Designing a minibinder against a Flavobacterium TonB domain protein

The target is a TonB C-terminal domain-containing protein from Flavobacterium.

Target sequence: MKKFFTFLVLLVSFAGFSQLGGEDEVYLGGEITNPKFQGGDVTNFHKYVREHFDMSKLEKPGKMVATFTVSETGTIENLRLTEFIGPTSAQEFIKIIKAAPKWEPAKKAGKPYAIKITLPLVFQKG

Starting binder sequence: SKETIEVYADLLSMNINAFINLAEEVIKKGSATEEEMEELKELSRDIPTKSQMLLDEIEDYLN

The two are predicted to dock like this:
């Protein structure tokens, strides 16, 4: 398994050596279709997280920020928290994000395109 | 507590995995975009911080 993975990485690496970064015009959003969650934009994902978050796990009011990639197949990859309230709240936040249904991936020029999402959420108690 | 240590270890592990995955992508391509370089820098900066948080929690647990 590891040897097979190593061979794949090497082959793809050689194919990618001539690439010098992203396509600047795509960064302006003109040719990228944003990823969708359950038929809507990122605000549908905000709603999904808030609806599933067990408020008894919220240690105190505050902000948590998750960063992850929506892959070309709509899976969440490279999840990490760049800001979190506390360990119990962080664990609940991570669990919900990892359990999420697949996204509809972003597209660039009609092809699936992996894109980074930064998800800030503010949590308040009643 | 042991549960808090496990969560902080998981947070560190996620940062390290994201960093390694991005590094491997950049090596495979032979180049990095400005955005990819900035993300590598952010991850590189965050890893020592999360490592220290984990160590502090272990020290508190062992007292």
């Amino acid at each position: 398994m590891k040897k097979f993975f190593t061979f794949l990485v090497l082959l793809v690496s050689f194919a990618g050596f001539s690439q010098l970064g992203g396509e600047d015009e795509v960064y302006l959003g003109g040719e990228i279709t944003n990823p969708k969650f359950q038929g809507g934009d990122v605000t549908n994902f905000h709603k999904y997280v808030r609806e599933h978050f067990d408020m008894s796990k919220l240690e105190k009011p505050g902000k948590m920020v998750a960063t992850f990639t929506v892959s070309e197949t709509g899976t969440i990859e490279n999840l990490r928290l760049t800001e979190f309230i506390g360990p119990t709240s962080a664990q609940e936040f991570i669990k919900i994000i990892k359990a999420a249904p697949k996204w509809e991936p972003a597209k660039k020029a009609g092809k699936p395109y992996a894109i980074k999402i930064t998800l800030p959420l503010v949590f308040q108690k009643g | 507590s042991k549960e808090t240590i496990e969560v902080y270890a998981d947070l560190l592990s996620m940062n390290i995995n994201a960093f390694i995955n991005l590094a491997e992508e950049v090596i495979k391509k032979g180049s990095a975009t400005e955005e990819e370089m900035e993300e590598l820098k952010e991850l590189s900066r965050d890893i020592p911080t999360k490592s220290q948080m984990l160590l502090d929690e272990i020290e508190d647990y062992l007292n």

All structures and binding effects described here are computed predictions, not experimental observations.

The first candidate makes the replacement T33K in a binder loop, where threonine has no lasting contact with the target. With T33K, predicted affinity stays about the same, so the starting design remains the baseline, the best design so far. The lysine hydrogen-bonds to target Y113, the pose shifts, and binder N15 meets target R80, apparently without net benefit.

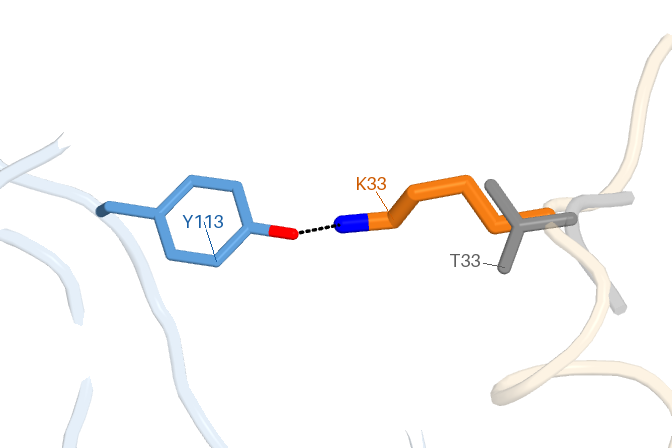
T33K beside target Y113, with the old side chain gray, the new one orange and target residues blue. Only one of the repeated predictions is pictured each time, with dashes for its possible hydrogen bonds; the text goes by what most predictions agree on, which may be fewer bonds.

M14Q+N21K alters helix 1, where M14 rests against target L79, R80 and I94, and N21 hydrogen-bonds to target N78. If you make these replacements, predicted binding falls sharply, so they are discarded. No reliable pose emerges. A polar amide may suit the greasy L79 and I94 poorly, but either replacement could be responsible.

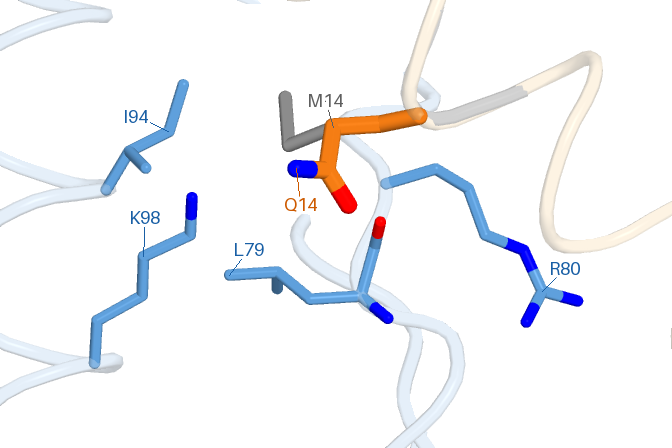
M14Q overlaid on the earlier pose, with target L79, R80, I94 and K98.

In A18L+K28Y, also in helix 1, the original alanine touches target N78 and the lysine has no stable partner. The pair seems to hurt modelled binding and is dropped. L18 reaches target N78 and R80, while Y28 stays free. In a shifted pose, binder E42 and D46 form salt bridges with R80, and binder N21 loses its hydrogen bond. These contacts do not readily explain the decline.

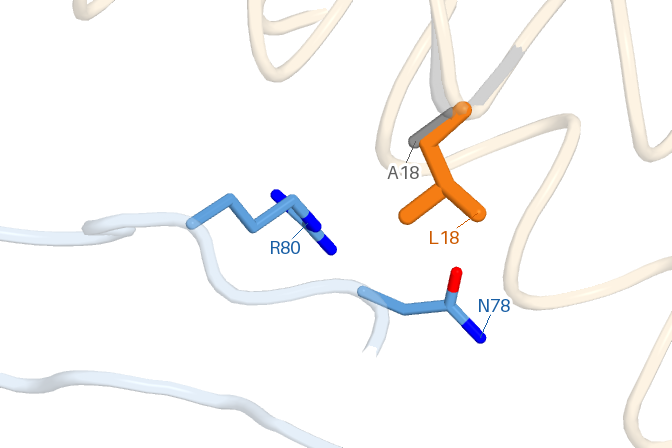
A18L with target N78 and R80, the old binder overlaid on the new pose.

Y8V+K28Q changes the same lysine and a helix 1 tyrosine lying against target F84 and P87. Predicted affinity stands far below that of the baseline, which is retained. The binder cannot be placed with confidence. Valine may be too short to cover the rings that tyrosine reaches, though its effect is not isolated.

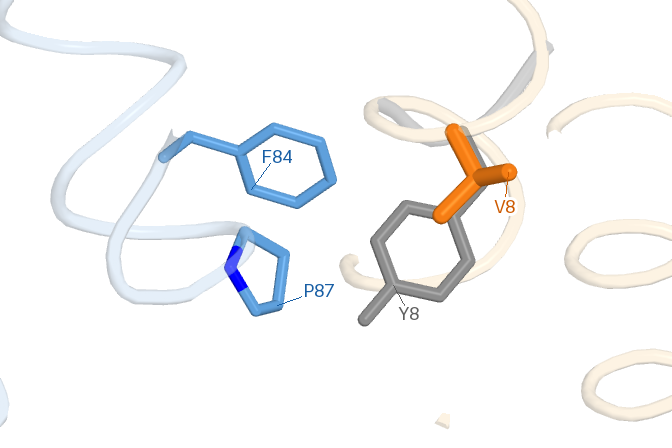
Y8V overlaid on the earlier pose, with target F84 and P87.

L11P+G30K replaces a helix 1 leucine nestled against target L81 and F84, plus a loop glycine with no steady partner. The prediction classes this candidate as strongly affinity-reducing, and it is set aside. Its pose is uncertain. Proline lacks a backbone amide hydrogen, so it plausibly disrupts the helix as well as the packing.

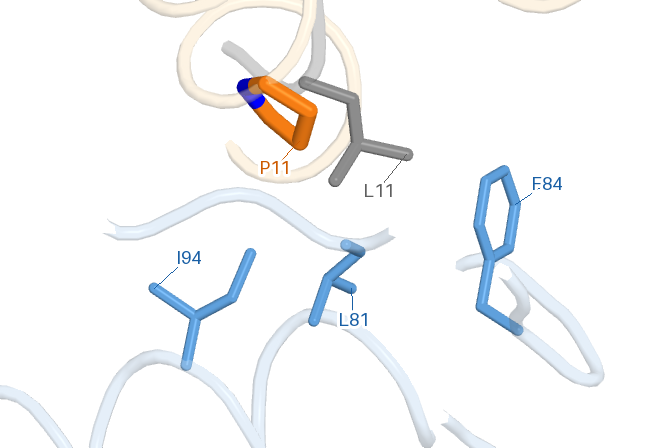
L11P with target L81, F84 and I94.

M14Q+K29E returns to the methionine touching target L79, R80 and I94, now alongside an unengaged helix 1 lysine. With these replacements, affinity is expected to drop steeply, and the baseline holds. Again there is no dependable pose. Suspicion falls on M14Q, the replacement shared with the earlier pair.

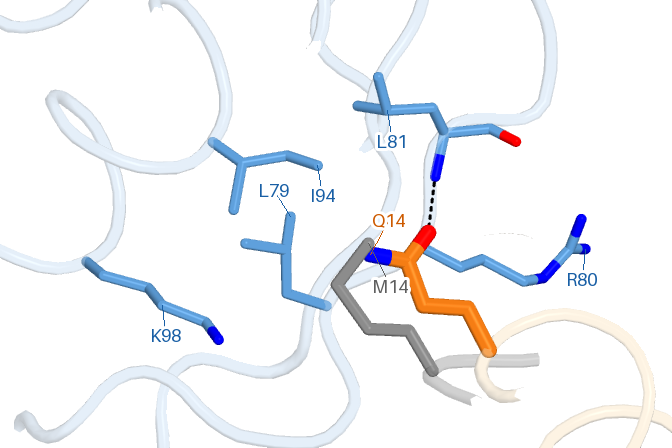
M14Q with target L79, R80, L81, I94 and K98.

V7I+A18I enlarges two helix 1 residues: V7, against target P87 and Q91, and A18, against target N78. If you make both, predicted binding goes up, and this becomes the baseline. I7 keeps its partners and I18 adds target R80. As the pose shifts, binder E42 and D46 bridge to R80, while binder M14 leaves R80 and N21 loses its hydrogen bond. Fuller packing may help, but A18L+K28Y makes similar contacts and loses, so contacts alone do not explain the gain.

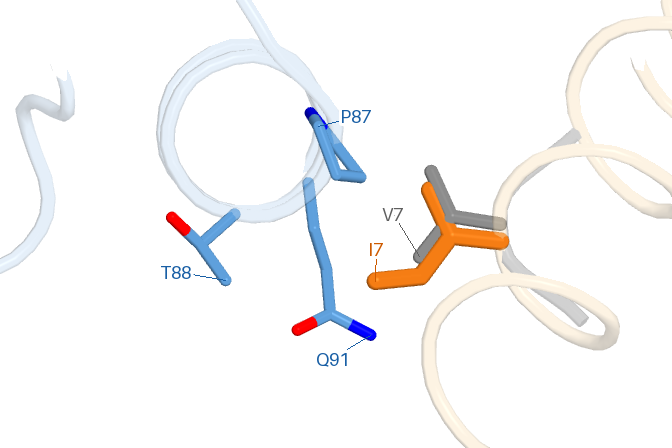
V7I with target P87, T88 and Q91.

T4V+E39D involves both helices: T4 touches target P87, and E39, in helix 2, forms salt bridges with target R80 and K116. The change appears to weaken computed binding and is not kept. V4 still touches P87, but D39 pairs only with K116. Aspartate is probably too short to reach R80 as well.

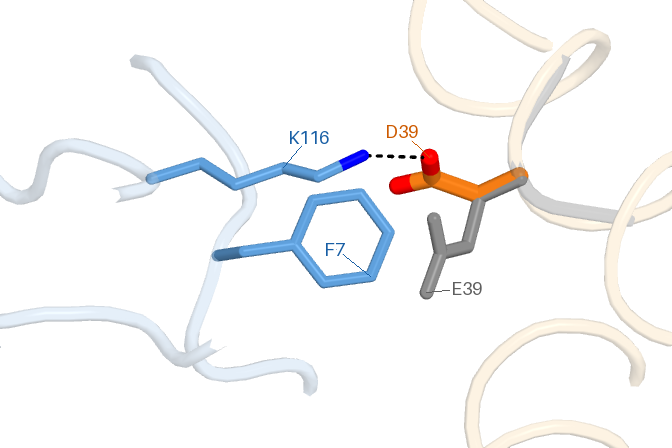
E39D with target F7 and K116, the old binder overlaid on the new pose.

M14Q+K50M replaces the methionine, now against target L79 and I94, and a helix 2 lysine hydrogen-bonded to the backbone of target L81. Modelled affinity lies far below the baseline, so neither is kept. The pose moves, Q14 has no lasting contact, and M50 trades the hydrogen bond for packing against target F84. Every candidate carrying M14Q so far fares badly, suggesting a need for a nonpolar side chain there.

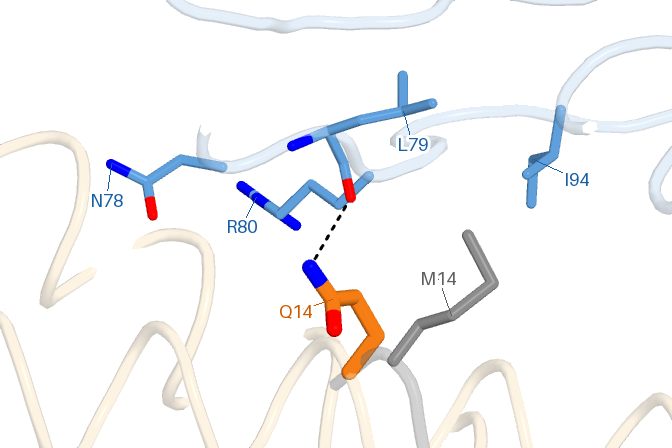
M14Q with target N78, L79, R80 and I94.

In helix 2, D46Y+M53H changes an aspartate paired with target R80 and a methionine against target F84. The predicted verdict is strongly affinity-reducing, leaving the baseline in place. No trustworthy pose results. Losing the charge pair, making the F84 contact more polar, or both could account for this.

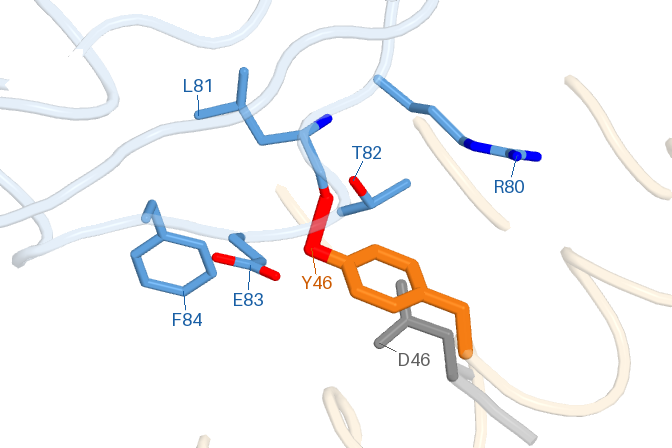
D46Y with target R80, L81, T82, E83 and F84.

L43R acts alone on a helix 2 leucine that leans on target R80. With this replacement, affinity is predicted to decrease greatly, so leucine stays. The binder's placement is unresolved, but a positive charge beside the target arginine would probably be repelled and spoil the packing.

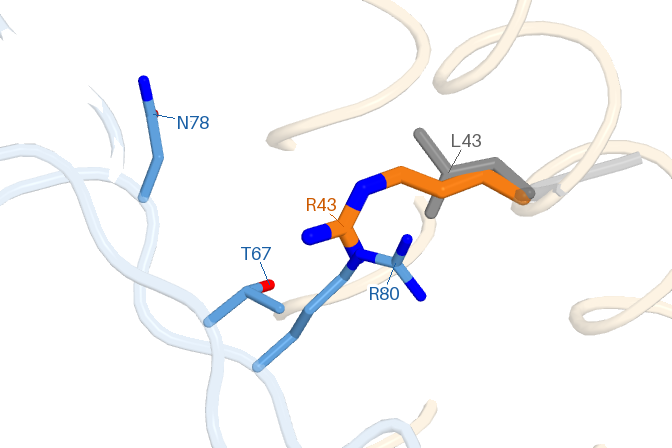
L43R overlaid on the earlier pose, with target T67, N78 and R80.

E35W+E39N replaces two helix 2 acids: E35 grazes target K116, and E39 bridges target R80 and K116. Make these replacements and computed binding drops a long way, so both are rejected. W35 finds no stable partner, and N39 only hydrogen-bonds to K116. As with E39D, the lost link to R80 is a likely contributor.

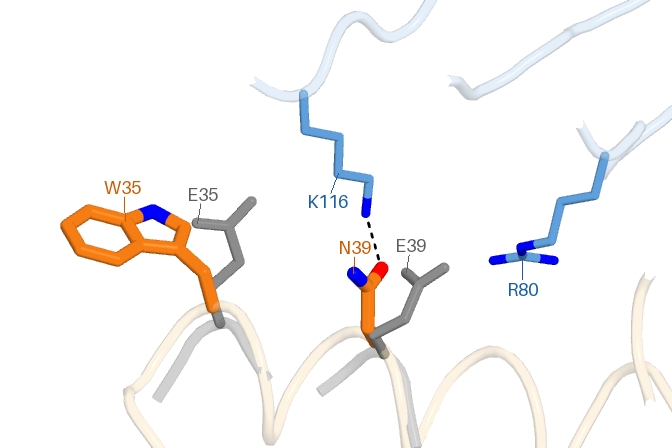
E35W+E39N with target R80 and K116.

L43D puts an acid in place of the leucine resting on target R80. It seems to hurt predicted binding badly and is discarded. Yet D43 does form a salt bridge with R80. Since both charges fare poorly here, the position probably needs nonpolar packing, and the bridge may not repay the cost of stripping water from aspartate.

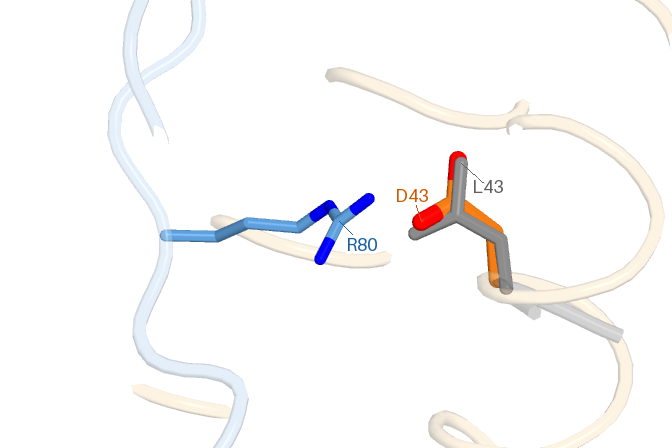
L43D with target R80.

E3M+I7V changes an unengaged helix 1 glutamate and restores valine where I7 meets target P87 and Q91. Predicted affinity stands about level with the baseline, which keeps E3 and I7. M3 touches target T88, V7 holds the same partners, and binder M14 regains target R80. Either isoleucine matters little here or the new contacts offset its loss.

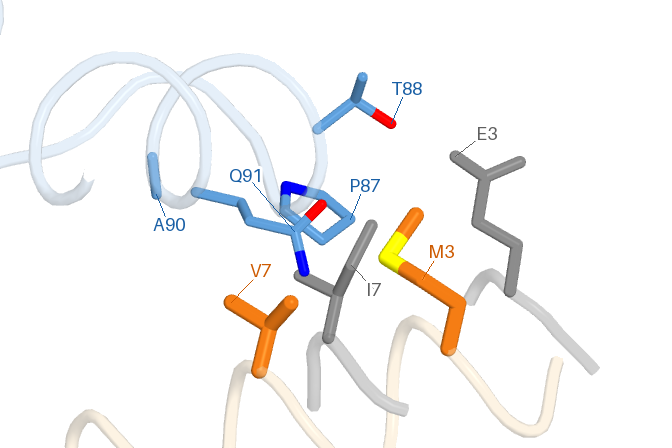
E3M+I7V with target P87, T88, A90 and Q91.

N15D replaces a helix 1 asparagine that only brushes target R80. The prediction classes it as affinity-enhancing, and it joins the baseline. D15 forms a salt bridge with R80, although the positive binder K50 now also sits near that arginine. Aspartate has nearly the shape of asparagine, so the added charge is the likely benefit.

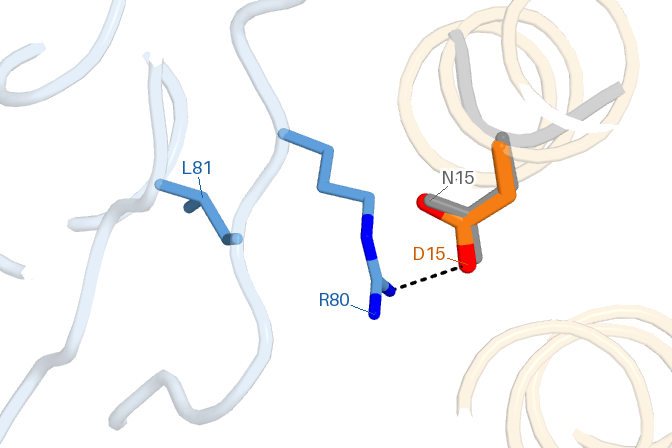
N15D with target R80 and L81.

T4V+E57S revisits the threonine against target P87, together with a helix 2 glutamate lacking a regular partner. With this pair, affinity is expected to stay put, and so does the baseline. V4 keeps P87, S57 remains free, and binder L11 gains target A90. This tolerance suggests that E39D is the costly half of T4V+E39D.

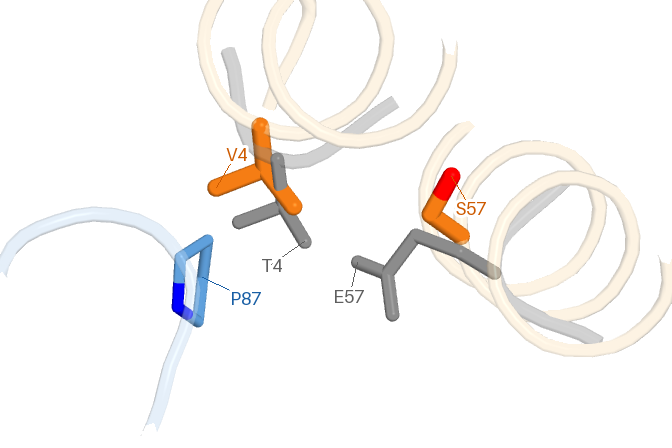
T4V+E57S with target P87.

D15Q exchanges the aspartate paired with target R80 for a longer, neutral amide. If you make it, modelled binding falls steeply, so D15 stays. Q15 lies against R80 and hydrogen-bonds to the backbone of target L81, and binder K50 no longer crowds R80. Apparently none of this makes up for the salt bridge, and the extra length may also fit poorly.

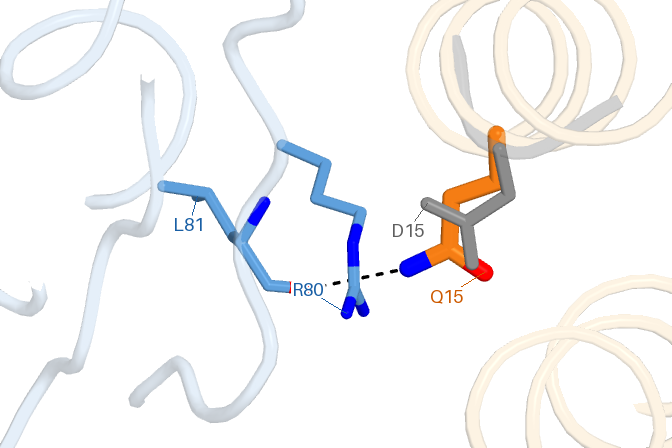
D15Q with target R80 and L81.

D10L replaces a helix 1 aspartate with no persistent target contact. It seems to do little to predicted binding and is not adopted. The pose shifts, but L10 only skims target I94, probably too lightly to matter.

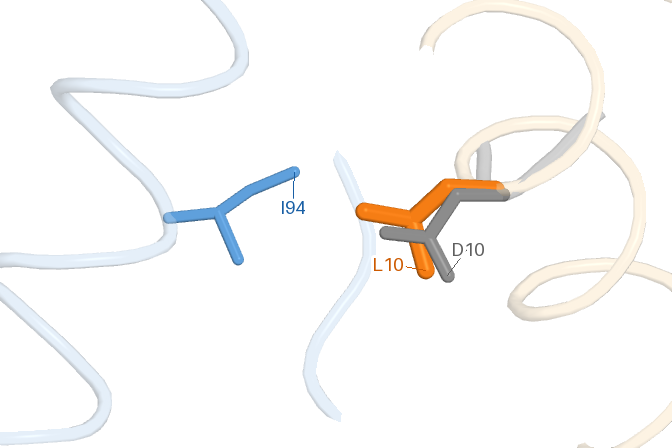
D10L with target I94.

The best design carries V7I+N15D+A18I. Its interface is confidently modelled, and it is predicted to bind far better than the starting design.

Final binder sequence: SKETIEIYADLLSMDINIFINLAEEVIKKGSATEEEMEELKELSRDIPTKSQMLLDEIEDYLN

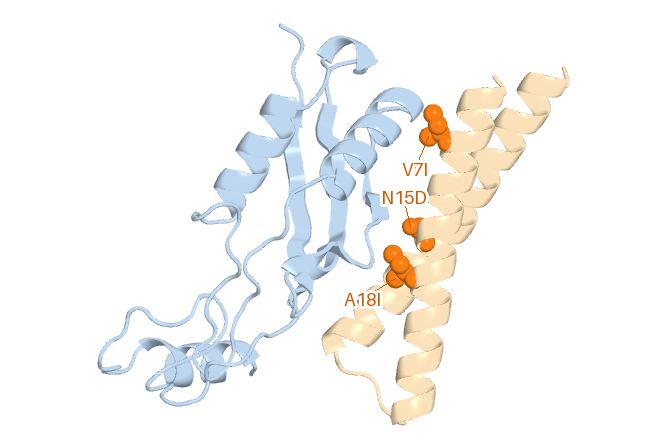
The final complex, with the target pale blue, the binder pale orange and the side chains of V7I+N15D+A18I as orange spheres.

The predictions favor a binder that surrounds target R80 with both acids and nonpolar side chains. Binder D15, E39, E42 and D46 supply the charge, with the clearest evidence for a short acid at position 15. Position 39 seems to need the length of glutamate to reach both R80 and target K116. Binder I18 and L43 supply packing, and position 43 accepts neither charge tried.

The predictions also favor keeping the neighboring hydrophobic contacts: binder I7 and Y8 on target P87, L11 on target L81 and F84, M14 on target L79 and I94, and M53 on target F84. Binder K50 adds a hydrogen bond to the target backbone. Support for these positions is less direct, because it comes from paired replacements. The changes to avoid appear to be smaller or more polar residues at positions 8, 14 and 53, proline within helix 1, and removal of the acids around R80. Extra contacts at binder positions 3, 10 and 33 bring no evident predicted gain.